# Side-chain swaps in a minibinder against beta-phosphoglucomutase

The target is a bacterial beta-phosphoglucomutase, an enzyme that interconverts glucose phosphates. The binding site spans neighboring helices and an adjoining loop.

Target sequence: MKQAVIFDMDGVLVASGPAHKASWQMLARRHGLNISDQQFSGTFGMASREIIRQLWGDVSPDRVSALDDEKEAIYRELITGMVPLMIGAREVLAALAQAAFVLAVATSGPPANMNLVLDETRLRPFFAAAVNSFDVPRGKPAPDVFLGAAERLGVPPRQCLVIEDAPVGVEAALAAGMRVAALAGTHAPATLAAAGAHRVVSRLAEIQPALVNELLTVAR

Starting binder, 64 residues: VPYADLSPDERELRAMYRENIYRVLLEDEREKEERKREAGEPTLTPREFEARLMRIFRRFTSDL

This is the structural model for those sequences.
Amino acid sequence: MKQAVIFDMDGVLVASGPAHKASWQMLARRHGLNISDQQFSGTFGMASREIIRQLWGDVSPDRVSALDDEKEAIYRELITGMVPLMIGAREVLAALAQAAFVLAVATSGPPANMNLVLDETRLRPFFAAAVNSFDVPRGKPAPDVFLGAAERLGVPPRQCLVIEDAPVGVEAALAAGMRVAALAGTHAPATLAAAGAHRVVSRLAEIQPALVNELLTVAR
Amino acid sequence: VPYADLSPDERELRAMYRENIYRVLLEDEREKEERKREAGEPTLTPREFEARLMRIFRRFTSDL
């Protein structure tokens, strides 16, 4: 029976938190917004559209889309040429592939972000499927991105382990009927456990074939 | 974690972030000054520009 591991991108494959934070700060500064550190901290873990609504108020959908596009363009400028690969990411992907797990990446980010990361890190060959926010109608915490990945892999949800770093992503994985291991760092271990993660790890290197087998066997 | 306690890979990542943040901030602040110049508004002297750039940079990198 085929088994899969589905990776989130931001905070899992790439150490992108500082670049995303800086991209919001630069976007706000370009638009003359005076945003406190507390306001930025309050956006932690939110979807881009929610962040825009919090910082710019109730603006038109076209305005939201334009601001989001600009923010993501800044983010791509911040990482181009030096994509911040998460420590251990390549080694974990190689180990899981050698153990015959089918691998996918599923991200809330746009295709331009996903392609930049996969192309510059040369991680694309590890993945039998890559799903971005444009591929699905609903973003996390809806299960769409993970279900889309499982469908493309031809693997039932109960045979999928999701690797996430955020409560909203843990929720999406659970809604997909999948197992989830959460990588602590951006969010505290207790927060991820409270969201329902089946395992919380402190380093990506802990996601070895033995742990994946353990989590997927219990799902039976 | 203090910079001296980071592994070499962690130090490299932080240096990459700092360099990329500086580069983007510099370009943004130069473009802002150019727009002021085109509009006939007062612009910063080179010393004032550098001081402002470094103040913003330190704020953006305070967590790194």

On the target, P18, A22, M26 and L78 form a nonpolar center, which extends along the loop through M82, P84 and I87. Target K21, R29, R30, D37 and E77 make a charged rim. All structures here, and all gains, losses and ties, are computed estimates rather than measurements. Each design is compared with the parent sequence, meaning the best one so far.

## The nonpolar center

The first design has F60M in binder helix 2, where the phenylalanine rests against target Q25 and M26. The predicted effect on affinity is strongly beneficial. Methionine keeps those neighbors and adds target A22, perhaps because a flexible chain fits better than a rigid ring. Far away, binder S7 also engages the target loop. This becomes the parent sequence.

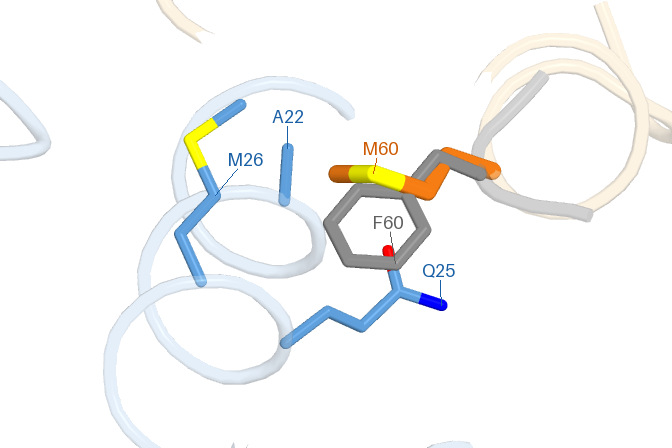
F60M beside target A22, Q25 and M26, with the old side chain gray, the new one orange and target residues blue. Each close-up shows one of several predicted models, with close polar atoms joined by dashes; the text goes by what most predictions agree on, which may be fewer bonds.

Next come I21L and E29H in helix 1, where isoleucine touches target A22 and glutamate pairs with target R29. The pair is predicted to reduce affinity sharply. No reliable binding arrangement emerges, so contacts cannot explain the loss, and neither swap can be blamed alone.

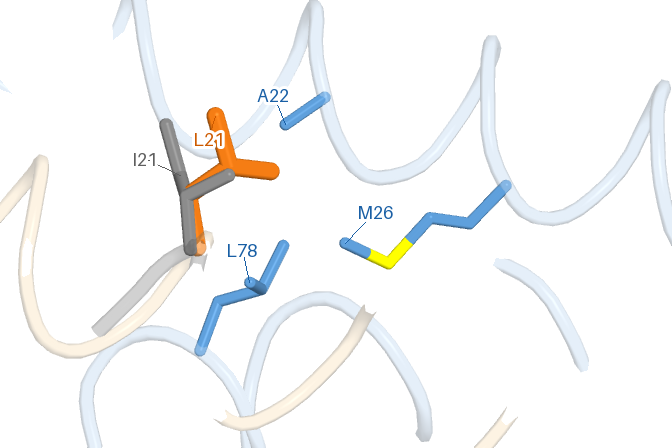
I21L laid onto the parent's pose, with target A22, M26 and L78.

## Along the target loop

L13A shortens a helix 1 leucine lying against target A15, P84 and I87. It likely disfavors complex formation. Alanine only grazes target M82, the binder shifts, and binder S7 loses its loop contacts. Leucine's bulk probably helps seat this end of the helix.

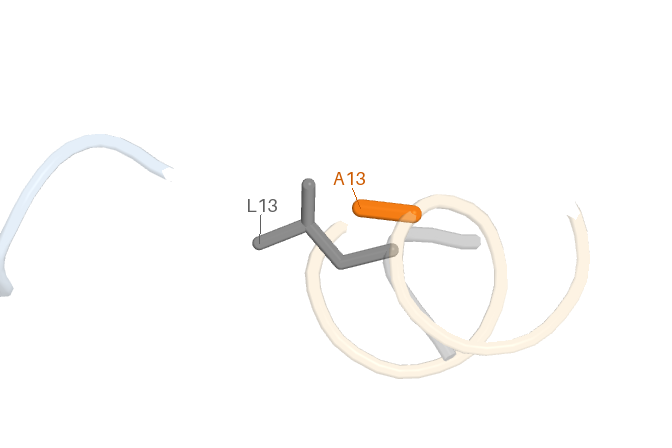
L13A, with the parent binder laid onto the new pose.

E10V replaces a helix 1 glutamate that leans on target I87. The expected effect on affinity is severely detrimental. The complex cannot be placed with confidence, leaving the cause open, though valine's poor helix propensity could contribute.

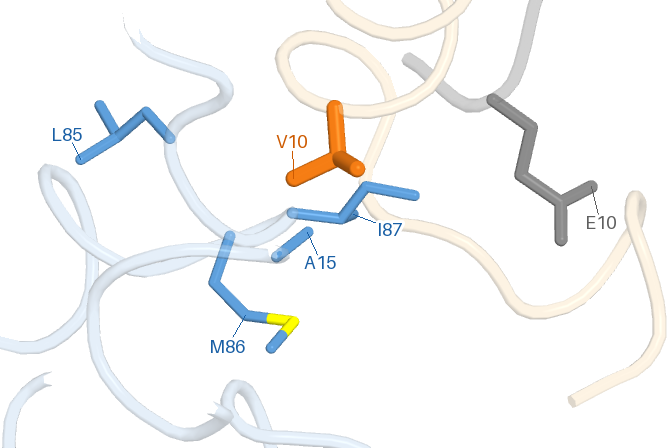
E10V laid onto the parent's pose, with target A15, L85, M86 and I87.

S7L and M16L come together. Binder loop residue S7 touches target I87 and G88 and hydrogen bonds to A89, R90 and E91, while binder M16 in helix 1 covers target M82, V83 and P84. The swaps are predicted to roughly preserve affinity. Binder L7 just brushes target M86 and I87, and binder L16 keeps only target M82. The thinner contacts don't explain the tie, and the parent sequence stays.

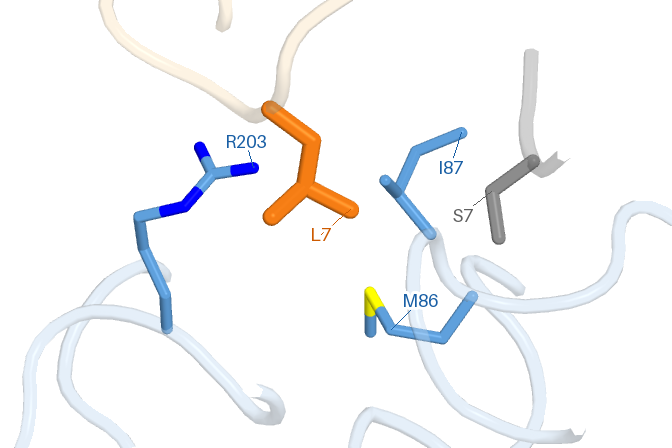
S7L near target M86, I87 and R203, with the parent binder laid onto the new pose.

S7Y replaces the same hydrogen-bonding serine, alongside L64W at the binder's tail, which touches target P18. This combination likely disfavors complex formation. The binder shifts, with tyrosine on target M86 and tryptophan still on target P18. Since the previous design tolerates losing the serine, aromatic bulk at either position is a more plausible cause.

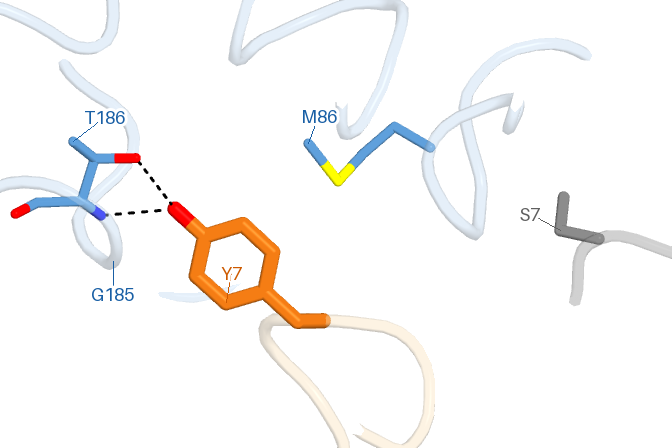
S7Y near target M86, G185 and T186, with the parent binder laid onto the new pose.

## Around target E77 and L78

E27K reverses a helix 1 charge that sits close to target E77. The computed effect on affinity is strongly beneficial. Lysine forms a salt bridge with that glutamate, so the gain probably comes from turning repulsion into attraction. E27K joins F60M in the parent sequence.

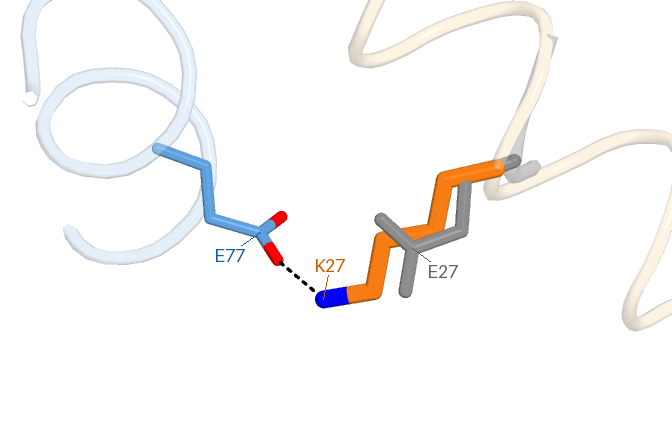
E27K beside target E77.

N20R and I21Y change adjacent helix 1 positions. The asparagine touches target L78 and M82 and hydrogen bonds to their backbones, while the isoleucine meets target A22. The pair is predicted to reduce affinity greatly. Arginine bonds to the backbone of target E77 and T80, and tyrosine spreads over target P18, A19, A22 and L78. However, the binder moves and its L13 loses its contacts, suggesting that the added bulk disrupts packing elsewhere.

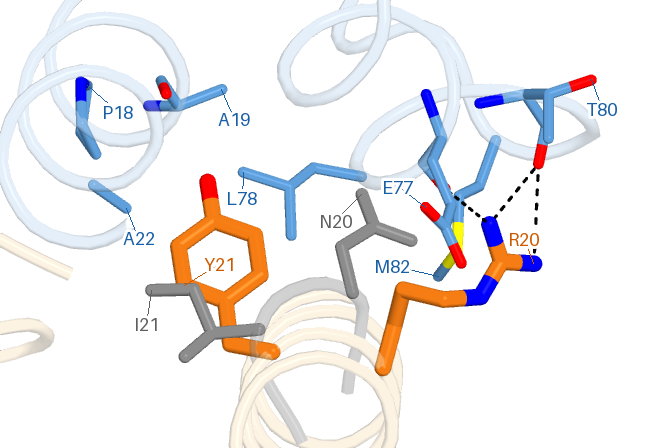
N20R and I21Y among target P18, A19, A22, E77, L78, T80 and M82.

## The binder's periphery

P2S changes a proline in the binder's opening loop that has no lasting target contact. It likely leaves complex formation unaffected. Serine only skims target R90, presumably too lightly to matter.

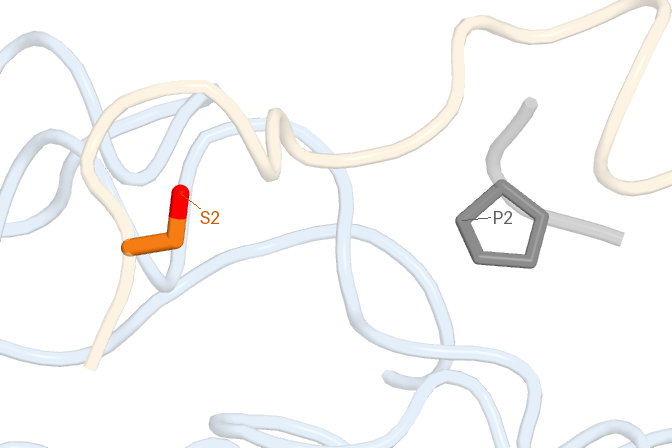
P2S, with the parent binder laid onto the new pose.

P2Q puts a longer polar side chain at the same unengaged position. Essentially no effect on affinity is expected. Glutamine finds no stable partner either.

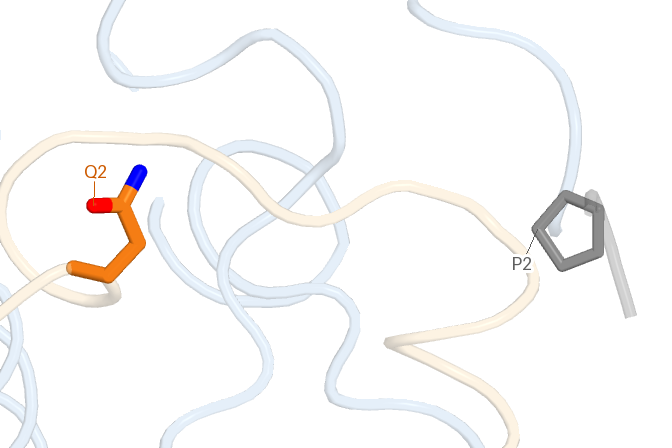
P2Q, with the parent binder laid onto the new pose.

Another design combines P2S with R59Q in helix 2, where the arginine also lacks a consistent target contact. It is predicted to preserve affinity. Neither new residue engages the target, which fits the tie. None of these peripheral swaps is carried forward.

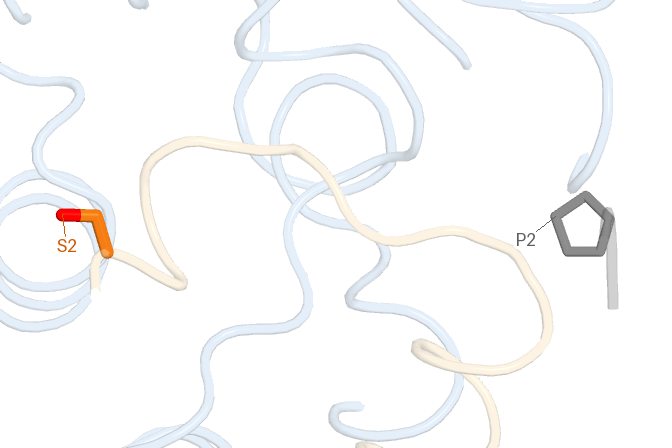
P2S from the paired swap, with the parent binder laid onto the new pose.

## Opposite target R29

E29R reverses the binder glutamate that forms a salt bridge with target R29. It likely disfavors complex formation. The new arginine has no settled contact, plausibly because the target's arginine repels it.

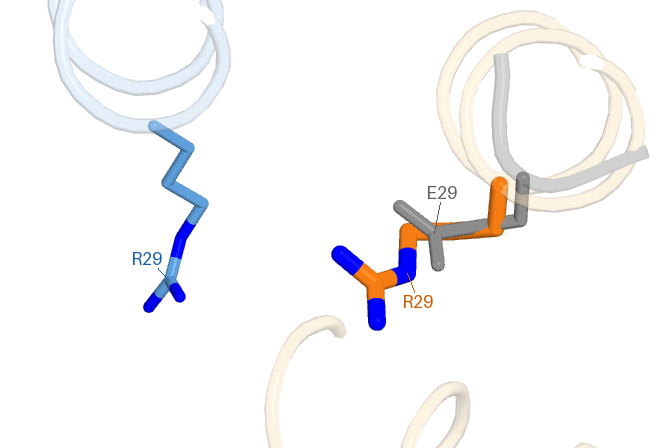
Binder swap E29R beside target R29.

E29Q replaces that same bridging glutamate with a neutral amide. No appreciable effect on affinity is expected, and the parent sequence stays. Glutamine hardly reaches target R29, so the salt bridge looks dispensable. The E29R penalty therefore probably reflects added positive charge or size.

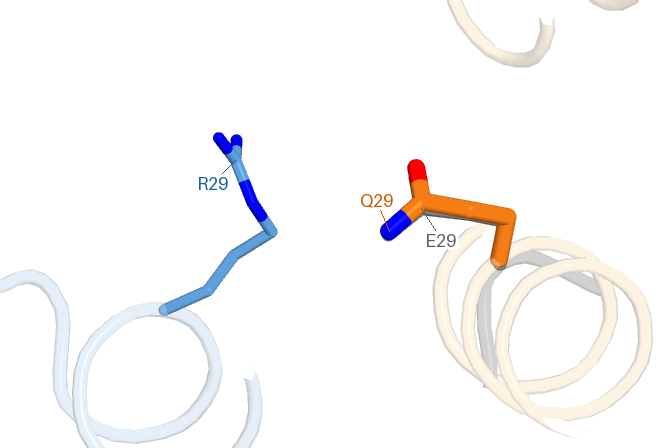
E29Q beside target R29.

## Across both binder helices

Y17Q and N20G trim helix 1. The tyrosine touches target A15, P18 and P84 and hydrogen bonds to the A15 backbone, while the asparagine bonds to the backbone of target L78 and M82. Together the swaps are predicted to enhance affinity. Glutamine retains the backbone bond and the contact with target P18, while glycine makes only glancing contacts. Less crowding might help, but the contacts don't establish why, or which swap matters. Both enter the parent sequence.

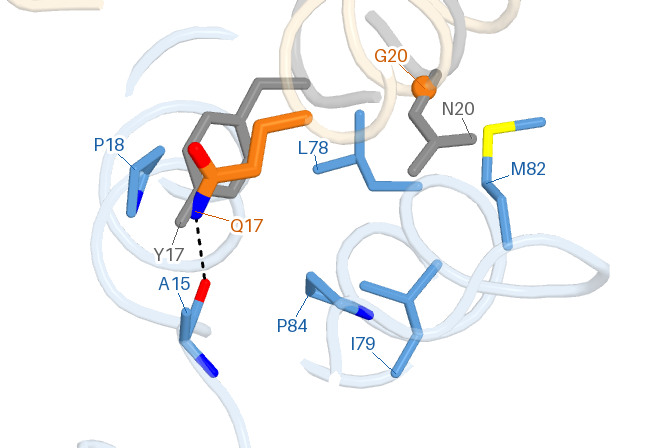
Y17Q and N20G with target A15, P18, L78, I79, M82 and P84.

E19D shortens a helix 1 residue touching target M82, and I56V shortens a helix 2 residue against target R29. The pair likely leaves complex formation unaffected. Aspartate's contact fades while valine's persists, suggesting that the extra length matters little. Neither swap is kept.

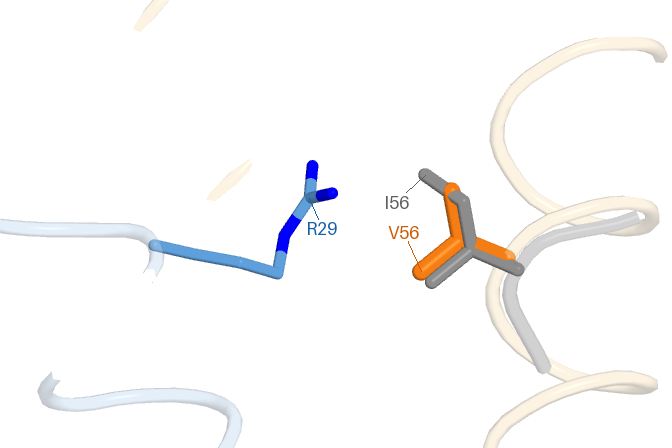
I56V beside target R29.

I21R replaces the isoleucine now nestled against target A22 and L78, while R59A removes an arginine that now pairs with target D37. The predicted effect on affinity is strongly detrimental. Binder R21 lies against target A22 and M26, the salt bridge disappears, and binder Q17 loses its bond to target A15. Placing charge on a nonpolar patch is a plausible cost, but it cannot be separated from the effect of R59A.

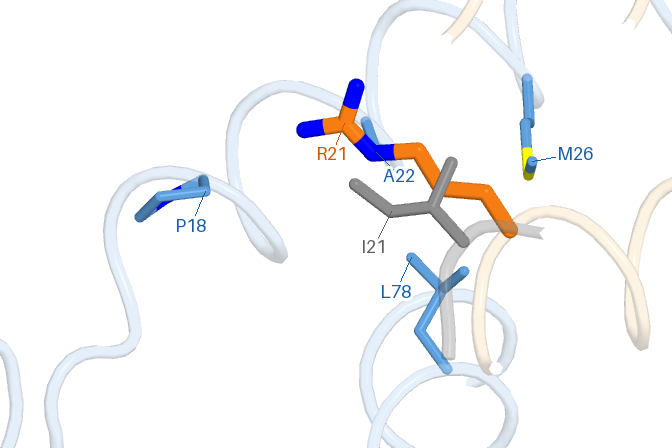
I21R among target P18, A22, M26 and L78.

## The whole interface

The best design carries F60M, E27K, Y17Q and N20G. It is predicted to bind far better than the start, with a confidently modelled interface.

Final binder: VPYADLSPDERELRAMQREGIYRVLLKDEREKEERKREAGEPTLTPREFEARLMRIFRRMTSDL

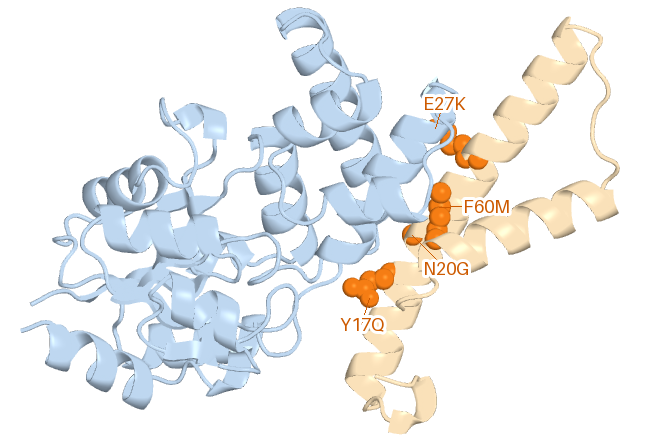
The final complex, with the target pale blue, the binder pale orange and side chains that differ from the start as orange spheres.

The predictions favor medium-sized nonpolar side chains over the target's center and loop: leucine at binder position 13 and methionine at 60, supported by I21 and V24. Binder E10 is worth keeping over valine. Glutamine at 17 and glycine at 20 are favored as a pair, while position 2 tolerates change.

At the rim, the predictions favor lysine at binder position 27, facing target E77, and glutamate or glutamine at 29. Binder D28, R59 and D63 form modelled salt bridges with target R30, D37 and K21, respectively, though none is tested alone.

They argue against alanine at binder position 13 and arginine at 29. Every design that replaces binder I21 also fares much worse, and the one with aromatics at 7 and 64 fares worse, although both warnings rest on paired swaps.